# Editing a minibinder against a GGDEF domain-containing protein

Target, a GGDEF domain-containing protein from Eubacteriales (possibly a single domain of it): MYNREGLIQNIEKALKEDKNKQGVDAFFILDLDHFKEINDFLGHGTGDQVLQNTAKILDQCFRKEDIVGRLGGDEFVLLIRRIDRIEAVHRMAKKLNESLCNTYEKDGQRIQISASIGIALGQAETESFEKLYEKADEALYEVKREQKNGYKIYEGQSRV

Starting minibinder, 90 residues: MILDGVKIEEYEEDGEKVKEYTLNNVKFILYEPVDYGDAYLLFMRIIKDGITNSFMLRLDPDFSAEKIVKIVKKVLNGEIDLNLEDILKV

This is the structural model for those sequences.
Amino acid sequence: MYNREGLIQNIEKALKEDKNKQGVDAFFILDLDHFKEINDFLGHGTGDQVLQNTAKILDQCFRKEDIVGRLGGDEFVLLIRRIDRIEAVHRMAKKLNESLCNTYEKDGQRIQISASIGIALGQAETESFEKLYEKADEALYEVKREQKNGYKIYEGQSRV
Amino acid sequence: MILDGVKIEEYEEDGEKVKEYTLNNVKFILYEPVDYGDAYLLFMRIIKDGITNSFMLRLDPDFSAEKIVKIVKKVLNGEIDLNLEDILKV
């Protein structure tokens, strides 16, 4: 898993390489819901465990050419390369969200962690990390504003 | 594939085919793999004593149905702890 600087550099490199002409790239931002509460009520040791478990799931589930990294705090990003169909992005996002739902307990206190996920699809029209991040972040904001614990794919363009 | 003493049910969940295996107090739920290019993403749920653990792992293109059956058997028999590392070793 990449740190912030390595993550941005690898995503920018990947976006410039047009090796797959039949798939879409999907950029995910994952934000752990209620992570502050884990730290506040269950302690930073438990918070570190939550982050480590999340990182392990992400590192073990995706291909070597997919880019997985942590921007800081409780925020993770993925660039998933060459997905054949948008339906696969929906299935992947749903299953990823469900795999990140876990309950943590210490001293009789229980807190359920979930994830909010914003997704931007990219290829010819989204060529930079900043553009993908902005679109995915807008989708993420809508998830967090409405109900958390879910995902949305960015749909911010008018279409005729 | 046939598993001795295991109850097998097939149904759909949100338009997705699901296989459910039950033995004693353990339920193993296997979802259709997600095809995403030259790999597959497999999602699984394991329910034991009312506790649900969910797992997602990458499958290489040469992944066989026999490996899936082996994972199911080991989980249902309690031979594997309910964690990702043990599942990956099968």

The site lay across two helical stretches of the target, one bearing Q60 and C61, the other R91, M92, K94, K95, E98 and S99. Beside them, F62, R63, I80 and I83 formed a largely hydrophobic patch. The binder approached mainly with its β-strands and their loops.

All structures and binding outcomes described here were computed, and none was measured.

## Step 1: F43I

Binder F43, on strand 5, lay against target K95, E98 and S99. With isoleucine there, predicted binding was weaker, and the starting design was kept. The complex could not be modelled reliably. A side chain that branches close to the backbone may have covered this helix surface less well than the ring.

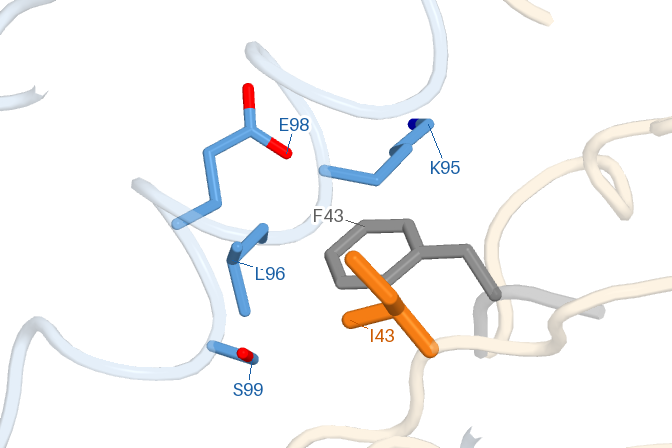
F43I beside target K95, L96, E98 and S99, with the old side chain gray, the new one orange and target residues blue. Only one of the repeated predictions is pictured each time, with dashes for its possible hydrogen bonds; some don't hold up in repeat predictions, and the text doesn't count them.

## Step 2: G37A/L41I

Binder G37, in a loop, grazed target R63, R82 and D84, while L41 on strand 5 rested on target C61 and M92. The pair was predicted to be tolerated, without benefit, and was not retained. A37 only brushed R63, and I41 kept both of leucine's partners, as might be expected of a hydrophobic residue of equal size.

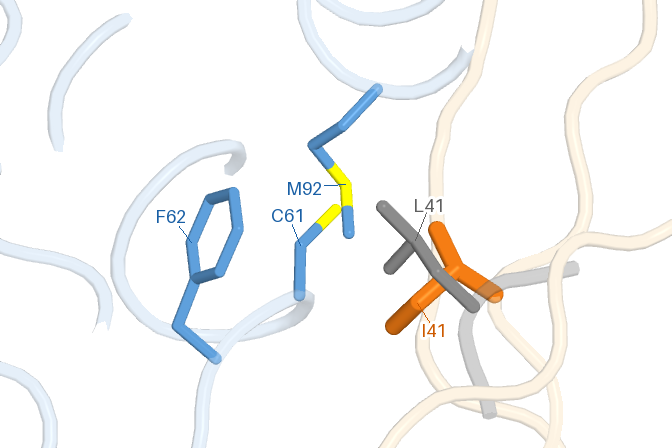
L41I with target C61, F62 and M92.

## Step 3: A39L/L88N

Binder A39, on strand 5, touched target R63, and L88 on helix 2 touched target Q60. The variant ranked worse and was dropped. Its placement on the target was uncertain. Leucine may have crowded R63, or asparagine may have given up useful nonpolar contact, but the two effects could not be separated.

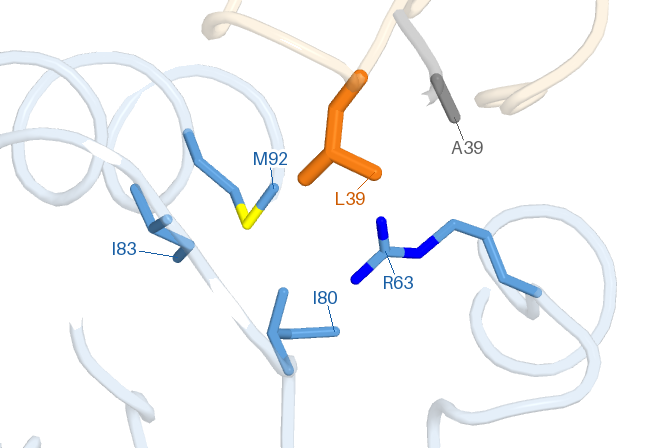
A39L with target R63, I80, I83 and M92.

## Step 4: Y36F/D38E

Binder Y36 reached from its loop to target F62, R63, I80, I83 and M92 and hydrogen-bonded to the R63 backbone. Binder D38 formed a salt bridge with R63 but lay near the like-charged target E65. The edits were computed to be unfavorable and were discarded. No dependable pose emerged. Losing the tyrosine hydroxyl could have cost a hydrogen bond, and the longer acid could have fitted poorly between R63 and E65.

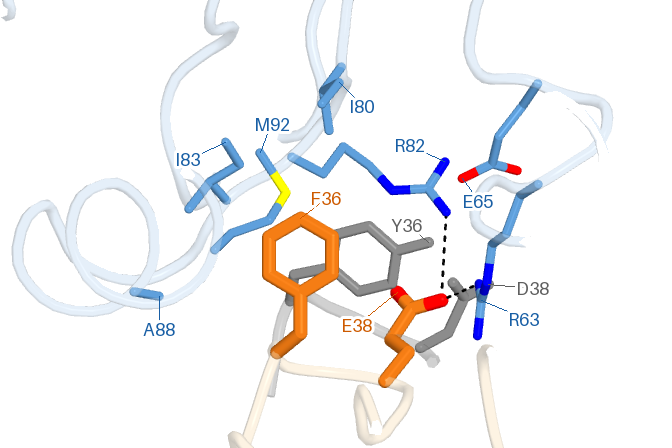
Y36F/D38E with target residues including R63, E65, I80, I83 and M92.

## Step 5: E16Q

Binder E16, on strand 3, formed salt bridges with target R91 and K95. The glutamine variant was expected to be a weaker binder, so the starting design remained the best design so far. Although the variant's pose was unresolved, glutamine has nearly the shape of glutamate, which suggested that the negative charge was what mattered.

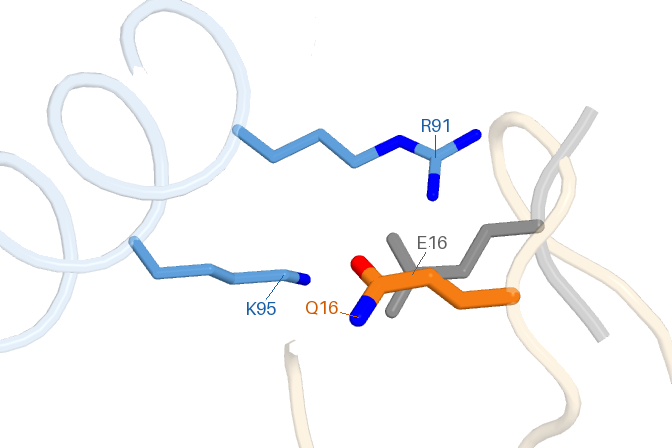
E16Q with target R91 and K95.

## Step 6: F43L/F55S

Binder F43 still covered target K95, E98 and S99, whereas F55 on strand 6 had no lasting target contact. Predicted binding was stronger, and this became the best design so far.

L43 kept all three partners, and S55 lightly touched target I57 and S99. Nearby, binder S54 gained contacts with target S99 and N102, and binder I51 with target R110, although binder A39 lost its contact with R63. Leucine branches farther from the backbone than isoleucine and may have mimicked phenylalanine better, while the small serine may have let strand 6 settle closer. Neither edit could be credited alone.

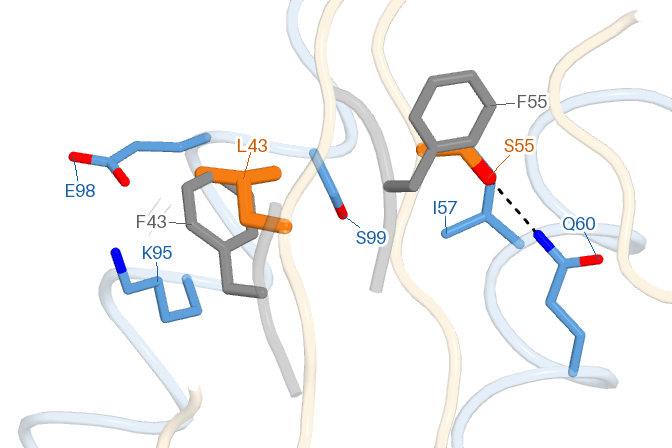
F43L/F55S with target I57, Q60, K95, E98 and S99.

## Step 7: D35N/R58Y

Binder D35 sat in a loop near the like-charged target D84, and R58 on strand 6 lay along target C61 and R63. This pair was predicted to be severely damaging and was abandoned. No trustworthy pose was obtained. A rigid ring may not have fitted where arginine could bend, and neutralizing D35 may have cost more attraction to a generally basic site than it relieved in repulsion.

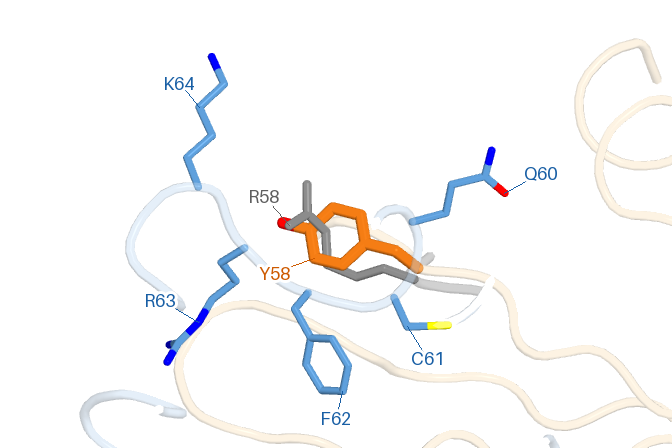
R58Y with target Q60, C61, F62, R63 and K64.

## Step 8: L43K

Binder L43 lay across target K95, E98 and S99. Lysine ranked far worse, so leucine stayed. The variant could not be placed with confidence. Although E98 offered a possible charge partner, lysine would also have brought positive charge near K95 and removed a compact hydrophobic contact.

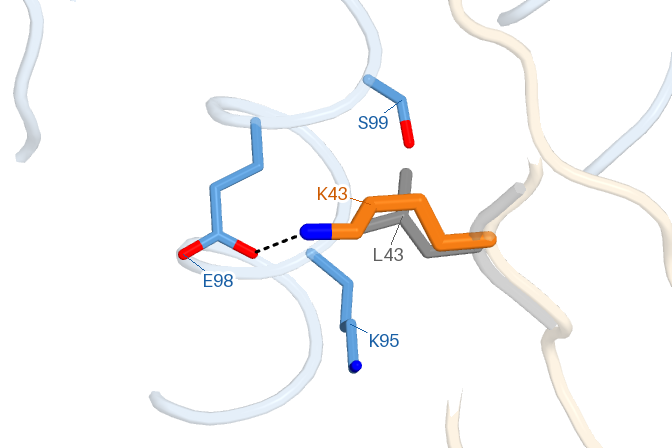
L43K with target K95, E98 and S99.

## Step 9: R45K

In the best design so far, binder R45 on strand 5 hydrogen-bonded to the backbone of target E98. Predicted binding was much stronger with lysine, and the edit was carried forward.

K45 formed a salt bridge with the E98 side chain. On the neighboring strand, binder I51 and N53 gained contacts with target T103, and S54 hydrogen-bonded to the E98 backbone. Arginine had also paired with E98 in the starting design, so charge alone was an unlikely explanation. The slimmer lysine may have made that pairing while leaving strand 6 room to approach.

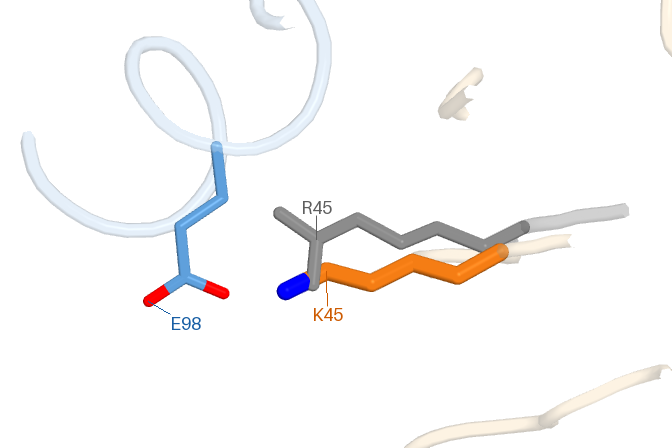
R45K with target E98.

## Step 10: P33D/L41F

Binder P33, on strand 4, made no consistent target contact, and L41 rested on target C61 and M92. Together the edits were computed to be favorable, giving a new best design so far.

D33 formed salt bridges with target R91 and K95, while F41 lay against M92 and K95. Binder D14 and E16 gained contacts with R91, and Y31 with K95, as V34 and L43 lost theirs with K95. An added acid plausibly suited the basic helix, and the ring could cover methionine and the nonpolar stem of lysine. Their separate contributions were unknown.

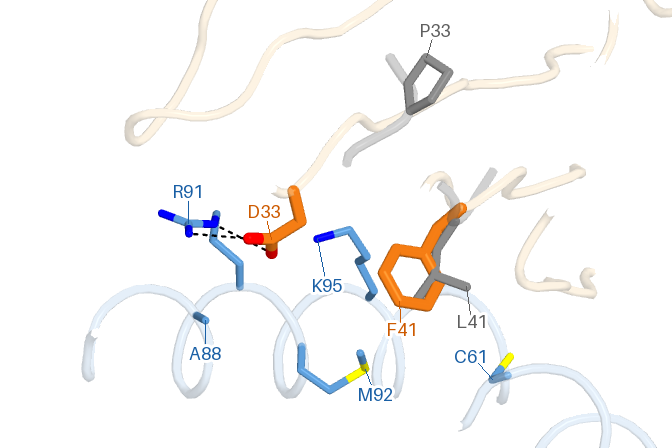
P33D/L41F with target C61, A88, R91, M92 and K95.

## Step 11: N53K/L84K

Binder N53, on strand 6, skimmed target N102 and T103, and L84 on helix 2 touched target Q60. The variant was expected to be a much weaker binder and was set aside.

K53 lay against N102 and hydrogen-bonded to the T103 backbone, while K84 left Q60 and only grazed target Q49. Across the interface, the contacts that binder D14, E16 and Y31 had just gained disappeared. The binder may have shifted, trading its hold on R91 and K95 for less useful contacts.

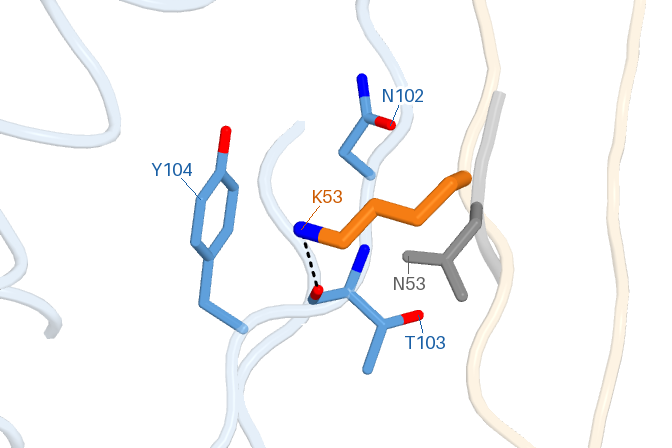
N53K with target N102, T103 and Y104.

## Step 12: L84K

Binder L84, the neighbor of target Q60, was next edited alone. Predicted binding was essentially unchanged, and leucine was kept. K84 made only glancing contact with target K56. Binder R58 gained hydrogen bonds to the backbone of target C61 and F62, perhaps offsetting the lost salt bridge between binder K45 and target E98. This implicated N53K, alone or in combination with L84K, in the previous step's decline.

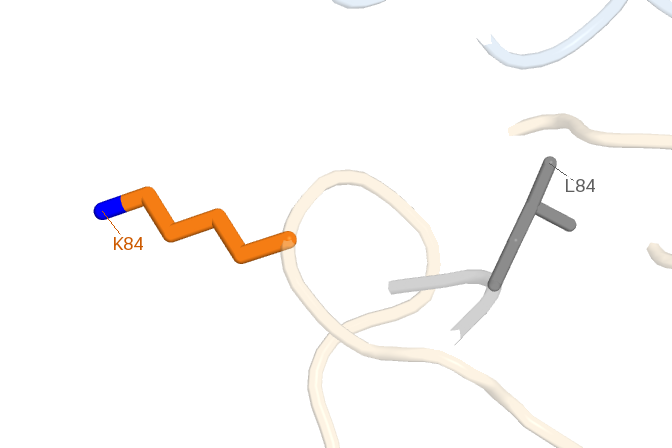
L84K, with the old binder laid onto the new pose and no target residue near enough to draw.

## Step 13: D14E

Binder D14, in a loop, formed a salt bridge with target K94 and met target R91 through packing and a backbone hydrogen bond. Glutamate was predicted to be tolerated but no better, and was not adopted. E14 kept the hydrogen bond, lost the salt bridge and approached the like-charged target E87. The contacts did not explain why this cost so little.

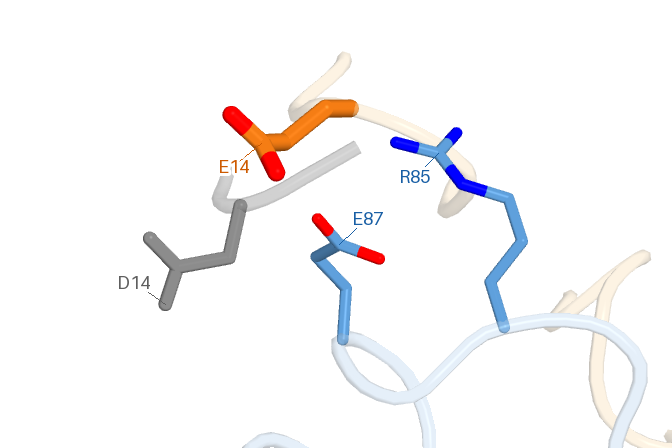
D14E near target R85 and E87, with the old binder laid onto the new pose.

## Step 14: I46L/L84K

Binder I46, on strand 5, had no regular target contact, and L84 touched target Q60. The variant ranked about the same, leaving the best design so far in place. L46 likewise stayed clear of the target, and K84 again only brushed target K56. The resemblance to step 12 suggested that this conservative edit at position 46 added little.

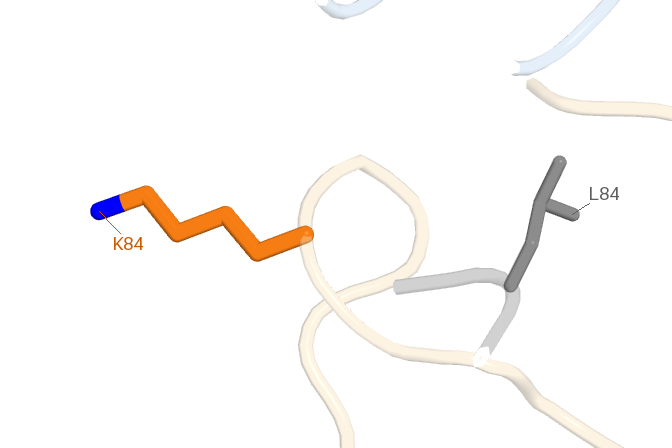
L84K from the I46L/L84K variant, with the old binder laid onto the new pose and no target residue within drawing range.

## Step 15: F41Y

Binder F41 lay against target M92 and K95. Adding a hydroxyl was computed to be unfavorable, so phenylalanine was retained. Y41 kept both partners and also reached target C61, but binder D33 lost its salt bridge with target R91. The hydroxyl found no evident hydrogen-bond partner on the target, and accommodating it in a nonpolar spot may have disturbed the neighboring charge pair.

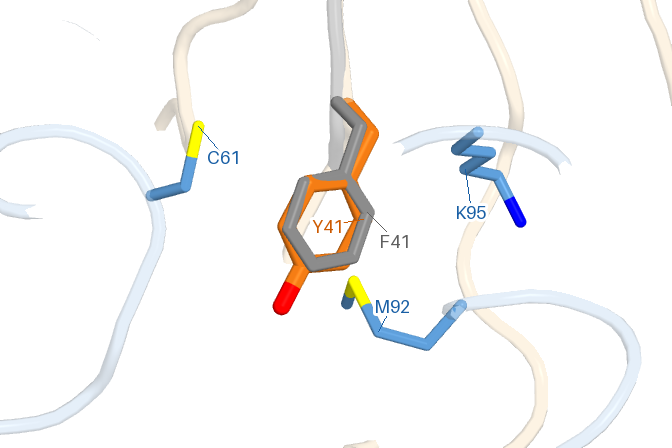
F41Y with target C61, M92 and K95.

## Step 16: Y36V/S55V

Binder Y36 lay against target R63, I80 and M92 and hydrogen-bonded to target D66 and the R63 backbone. Binder S55 lightly touched target I57 and S99. Predicted binding was far weaker, and the pair was rejected. The pose was left undetermined. Valine could supply neither tyrosine's reach nor its hydroxyl, making position 36 the likelier cause, though crowding at position 55 could not be excluded.

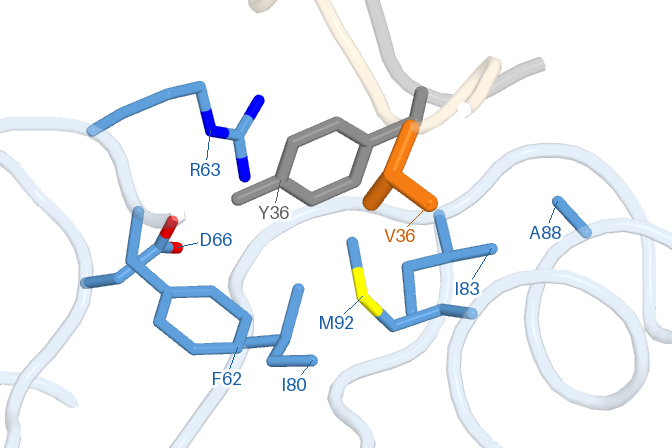
Y36V with target residues including R63, D66, I80 and M92.

## The design with P33D/L41F/F43L/R45K/F55S

The best design overall came from step 10 and included the edits of steps 6 and 9. It ranked far better than the start, with a confidently modelled interface.

Final minibinder: MILDGVKIEEYEEDGEKVKEYTLNNVKFILYEDVDYGDAYFLLMKIIKDGITNSSMLRLDPDFSAEKIVKIVKKVLNGEIDLNLEDILKV

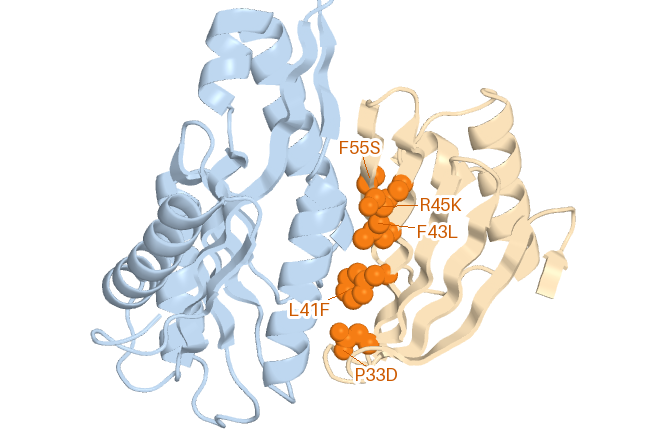
The final complex, with the target pale blue, the binder pale orange and side chains that differ from the start as orange spheres.

## What the predictions favor at this site

The predictions favor acidic side chains facing target R91, K94 and K95. Binder E16 had the clearest support, D33 arrived in a favorable pair, and position 14 accepted either acid. Beside these, they favor hydrophobic cover for the same helix: phenylalanine over tyrosine at position 41, against target M92 and K95, and leucine at position 43, against target E98 and S99. At position 45, facing E98, lysine was strongly preferred to arginine.

On one flank, the favored design kept binder Y36 against target R63, I80 and M92, with hydrogen bonds to R63 and D66, and binder R58 along target C61 and R63. On the other, strand 6, with a small serine at position 55, hydrogen-bonded to target C101 through T103. Support for Y36, R58 and S55 came only from paired edits. Binder positions 46 and 84 appeared permissive toward the edits tried.

The predictions argue against neutralizing binder E16, placing isoleucine or lysine at position 43, adding a hydroxyl to F41 and, less certainly, replacing Y36 or R58 or putting lysine at position 53.